# Fitting a nanobody to a Burkholderia DUF2591 protein

A glutamate stands out from one helix of our target, a DUF2591 domain-containing protein from Burkholderia. It is the lone acidic residue in a mostly helical site that also offers methionines, prolines and a tryptophan. The sequence here may be just one domain of the protein.

Target: MHIERLKMLSNMLRTVNPNHFDLGDWVDSPWSTREALAIPSSGLPQRIVECGTTACAVGWACTTPEFQAQGLSYKWDEVCYSSALSPTFDGKESWEAVCAFFEIDRPTADYLFSHHEYEVGRATPPSDVVERIEAVIRGEGTHG

Starting nanobody: EVQLVESGGGLVQAGGSLRLSCVASGITLENNYLAWYRQPPGNERDWVATIYRDTTYYADSVKGRFTVSRDNAKNTLYLQMNSLEPEDTATYYCWDFTNFIWGQGTLVTVSS

Residues are numbered sequentially along each chain, without an antibody numbering scheme. Every structure and binding outcome here is a computed prediction, and nothing has been measured in the lab.

That glutamate is the target's E66, met at the start by the binder's W47 and T50. The binder's Y33, Y52 and Y57 lie along the target helix spanning M8 to T15, while its F97 and F100 reach the target's W60. Swaps always refer to the binder, and each mutant is made from the running best and compared with it.

## The aromatic residues of the binding loops

The first mutant combines Y52S and Y57M in CDR2 with F100M in CDR3, and its predicted bond with the target is weaker than the starting design's. The old rings cover the target's N11, R14 and T15 (from Y52), M8 (from Y57), and P45, V49 and W60 (from F100). The mutant cannot be placed reliably, and no single swap can be blamed.

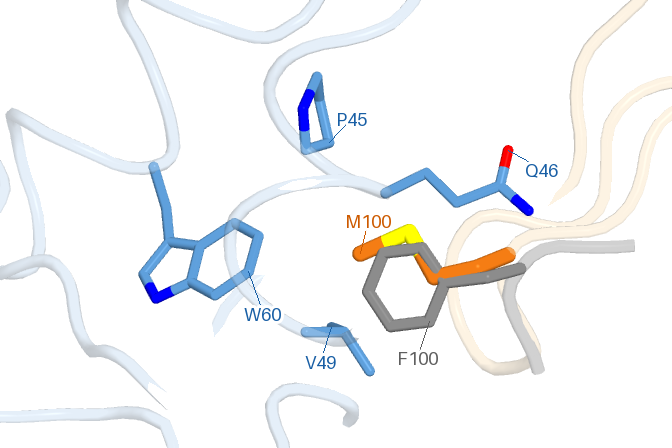
F100M beside the target's P45, Q46, V49 and W60, with the old side chain gray, the new one orange and target residues blue. Here and below, any dashes link polar atoms that lie close in one sampled model; only those that persist from model to model count as bonds in the text.

Introducing Y33F into CDR1 increases predicted affinity. The ring keeps its place against the target's N11, M12 and T15 and now touches E66 too. Elsewhere, the binder's Y37 gains a hydrogen bond to the E66 backbone, and F97 reaches the target's T64. Only a hydroxyl is removed, which suggests it sat awkwardly here. This mutant becomes the running best.

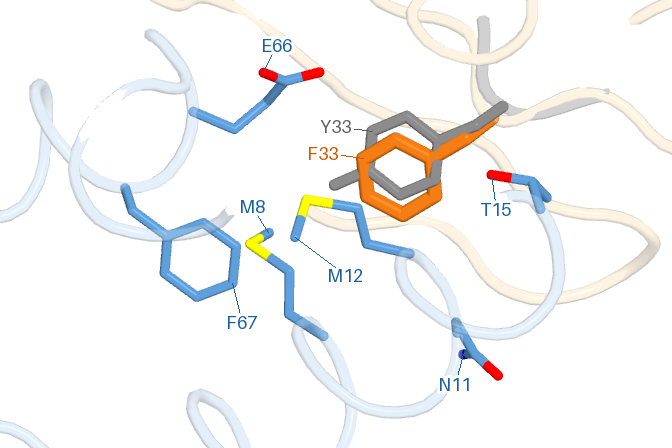
Y33F with the target's N11, M12, T15 and E66.

## Along the M8 to T15 helix

The Y57I mutant's modelled grip is far looser than before. In the running best, this CDR2 tyrosine rests on the target's M8 and hydrogen-bonds to N11. Isoleucine is shorter, branched near the backbone and unable to make that bond, which may be why no convincing complex emerges.

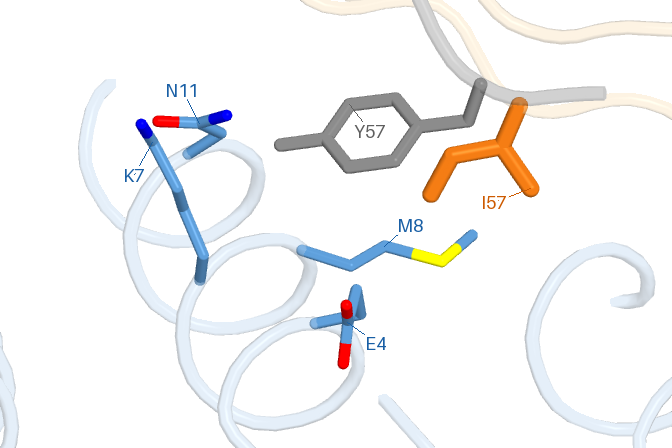
Y57I near the target's K7, M8 and N11.

Y57M appears detrimental to predicted binding, though less so than Y57I. Methionine also lacks a hydroxyl for the target's N11, and its placement is again uncertain. Its longer, flexible chain might be a better stand-in against M8. Y57 stays.

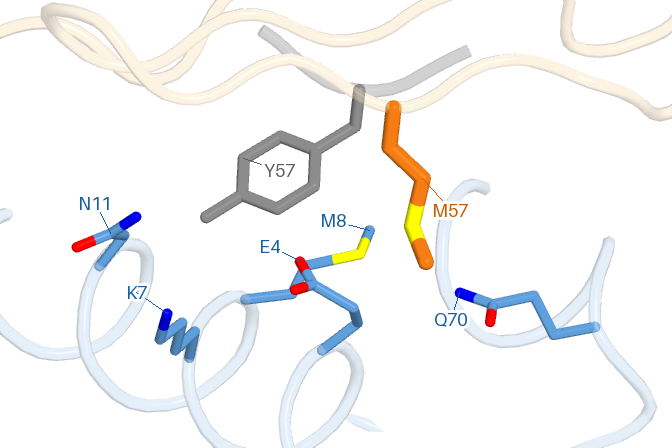
Y57M near the target's M8, N11 and Q70.

Following N31D and F33W in CDR1, together with Y57M, the modelled complex is far more stable. W33 keeps the phenylalanine's contacts and adds a hydrogen bond to the target's E66, which suits a ring carrying an NH donor. M57 touches M8 and E66 but loses the bond to N11, while D31 only grazes T15, as the asparagine did.

The neighbors shift too. The binder's T50 now touches and hydrogen-bonds to E66, and W47 reaches P65, while Y37 gives up its bonds to E66 and Y52 leaves R14. Since Y57M alone is a setback, the gain seems to need the CDR1 changes. W33 is the likelier contributor, though no mutant separates it from D31. All three swaps enter the running best.

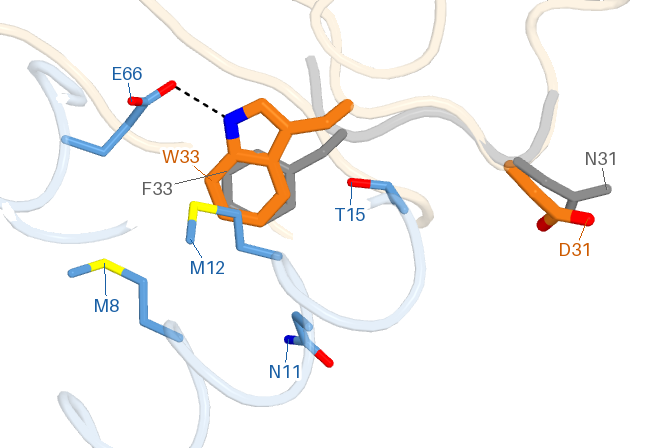
F33W and N31D with the target's N11, M12, T15 and E66.

In the W33H mutant, the predicted bond with the target is far weaker, and the binder has no dependable position. Histidine can also donate a hydrogen bond, but its small, polar ring probably cannot cover the target's M12 and T15 while reaching E66, as tryptophan does.

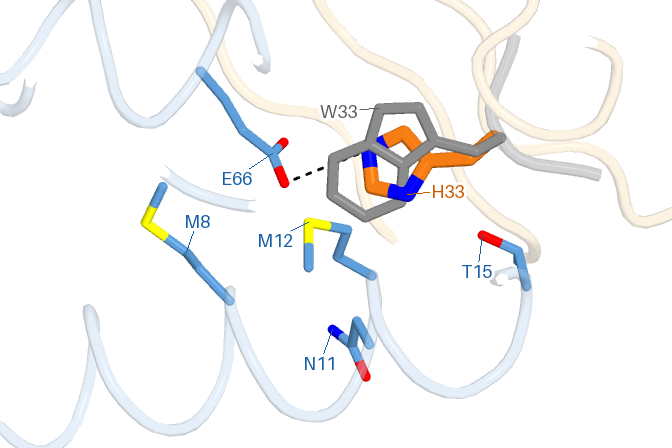
W33H among the target's N11, M12, T15 and E66.

Introducing W33F and A35L in CDR1 with Y52N in CDR2 sharply decreases predicted affinity. The swaps remove W33's donor to the target's E66, add bulk where A35 only skims that glutamate, and take Y52's ring off N11 and T15. Any of these could matter, and the modelled complex is too uncertain to say which.

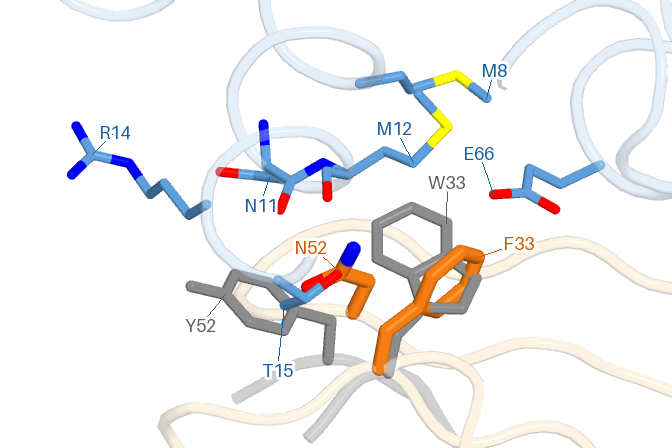
W33F and Y52N near the target's N11, T15 and E66.

With Y52S in CDR2 and T98Y and F100I in CDR3, the computed grip is much looser. Y98 extends the threonine's contact with the target's T15 to V16 and N17, W33 picks up F67, and F97 picks up T15. However, S52 loses T15 and scarcely reaches N11, while I100 keeps V49 but trades W60 for P45 and Q46. The new contacts apparently fail to repay the losses, though the swaps cannot be judged separately.

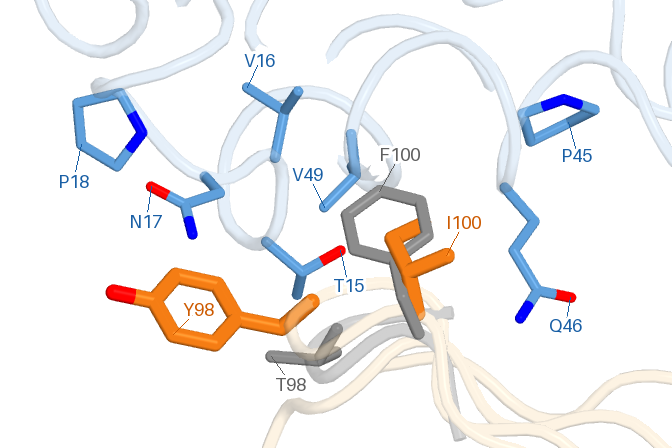
F100I and T98Y with the target's T15, V16, N17, P45, Q46 and V49.

## CDR2 between E66 and the helix

T50R appears highly detrimental to predicted binding. The CDR2 threonine sits against the target's E66 and hydrogen-bonds to it. Arginine looks like a natural partner for glutamate, yet the mutant finds no credible binding position. A spot that suits a short threonine probably has no room for so long a chain.

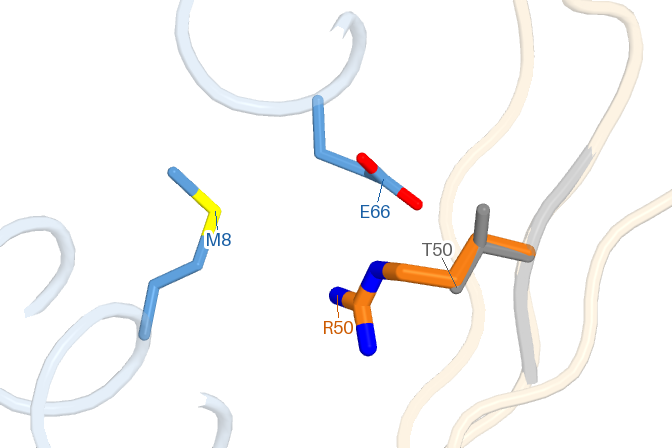
T50R, laid onto the earlier design's pose, with the target's M8 and E66.

Following Y52M, the predicted complex is far less stable. Methionine touches the target's N11 and T15 just as tyrosine does, so the contacts don't explain the drop. A flat, rigid ring may simply fit this stretch of helix better.

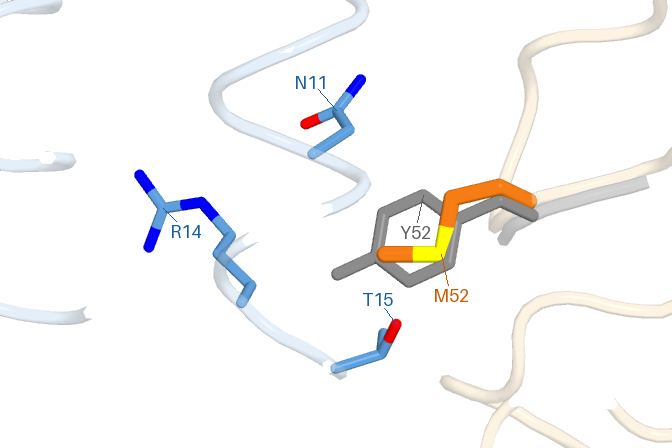
Y52M beside the target's N11, R14 and T15.

In the T50G mutant, the computed bond with the target is much weaker. Glycine has no side chain to hydrogen-bond with the target's E66 and hardly meets it. The binder's W47 gains a bond to E66, but this does not compensate. Taken with T50R, the result suggests that position 50 needs a small polar side chain.

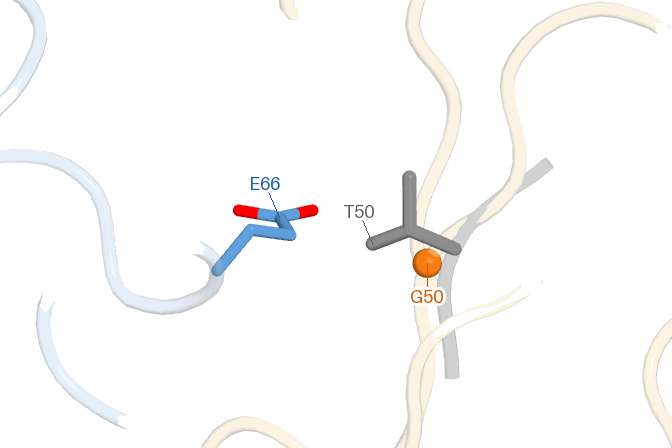
T50G next to the target's E66.

Introducing D31L in CDR1, Y52L in CDR2 and W95Y in CDR3 greatly decreases predicted affinity and leaves the binder's placement unresolved. Beforehand, D31 only brushes the target's T15 and W95 only brushes Q46, whereas Y52 lies firmly on N11 and T15. Given Y52M, the lost ring at 52 is the natural suspect, though it is not isolated here.

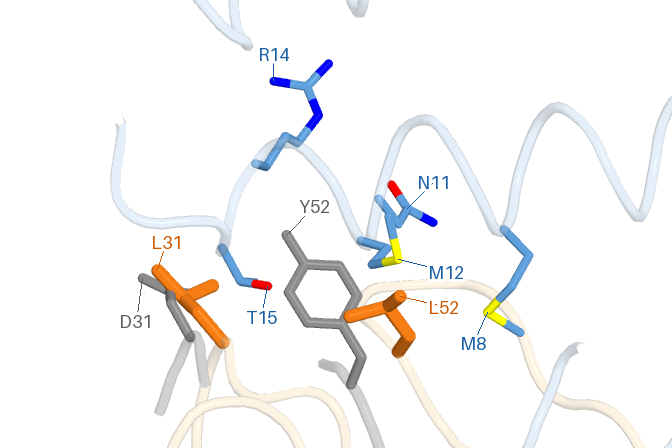
Y52L and D31L near the target's N11, R14 and T15.

The M57A mutant's predicted grip is far looser. Methionine spans the target's M8 and E66, while alanine loses M8 and makes only glancing contact with E66. As with isoleucine earlier, the likely problem is too little reach.

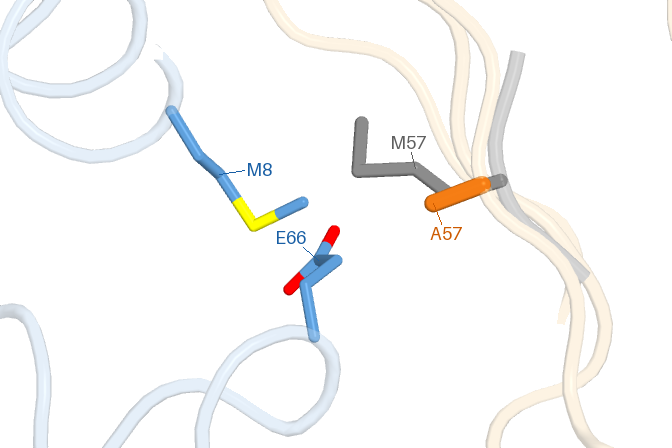
M57A with the target's M8 and E66.

## CDR3 and the patch around W60

F97I appears very detrimental to predicted binding. This CDR3 phenylalanine nestles among the target's M12, V16 and W60, and without it no trustworthy arrangement is found. Isoleucine is also hydrophobic, so the ring's size and flat shape are probably what count.

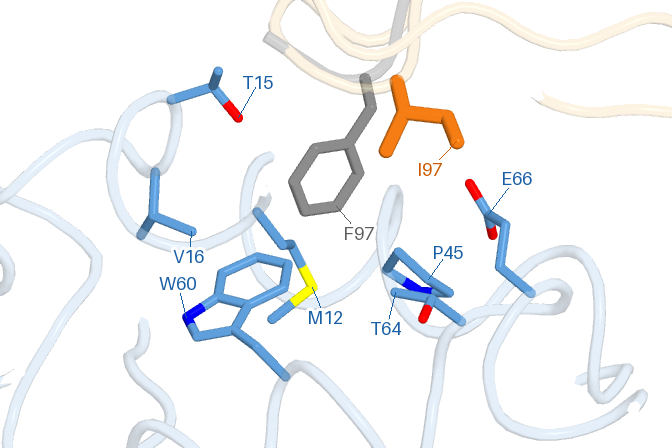
F97I among the target's M12, V16 and W60.

Following W33I, Y52R and F97I, one swap in each CDR, the modelled complex is much less stable and its geometry is uncertain. The mutant gives up the rings that cover the target's N11, M12, T15, V16 and W60, along with W33's bond to E66. F97I is already costly alone, so this says little about the other two swaps.

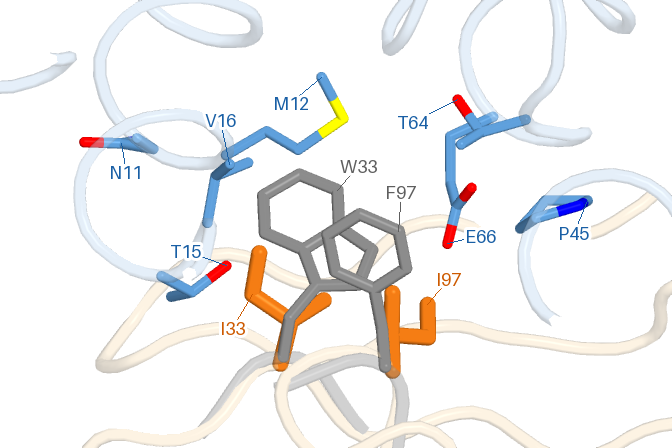
W33I and F97I, laid onto the earlier design's pose, with the target's M12, T15, V16 and E66.

In the F100M mutant, the predicted bond with the target is stronger than in the running best. Methionine keeps the phenylalanine's contacts with the target's V49 and W60 and adds P45, while its backbone hydrogen-bonds to Q46. The binder's F97 also reaches P45, and Y37 meets S42. A flexible hydrophobic chain may let CDR3 settle closer. The swap is kept, and it suggests that the first mutant suffered from its CDR2 changes, although the background differed.

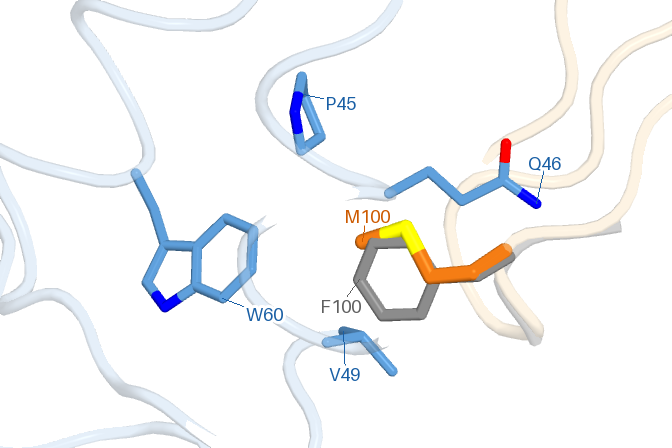
F100M with the target's P45, Q46, V49 and W60.

## What this target wants

The best design overall carries N31D, Y33W, Y57M and F100M. It is predicted to bind far better than the starting nanobody, with a confidently modelled interface.

Final design: EVQLVESGGGLVQAGGSLRLSCVASGITLEDNWLAWYRQPPGNERDWVATIYRDTTMYADSVKGRFTVSRDNAKNTLYLQMNSLEPEDTATYYCWDFTNMIWGQGTLVTVSS

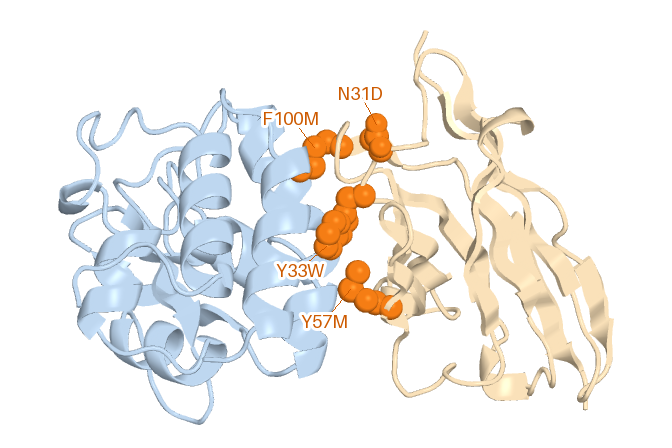
The whole final complex, with the target pale blue, the binder pale orange and the side chains that differ from the start as orange spheres.

The predictions favor neutral hydrogen-bond donors around the target's E66: a tryptophan at binder position 33 that also covers N11, M12 and T15, and a compact threonine at 50. Along the target's helix, they favor tyrosine at 52 and a long side chain at 57, where methionine works in the company of W33 and D31.

Near the target's W60, the preference is for phenylalanine at 97 and a flexible methionine at 100. The framework's Y37, W47 and W102 round out the interface at the target's S42, Q46, P65, E66 and A69, but none is varied here.

The changes to avoid, by these predictions, are shrinking the ring at 33, replacing the rings at 52 or 97 with non-aromatic chains, shortening 57, and putting either arginine or glycine at 50.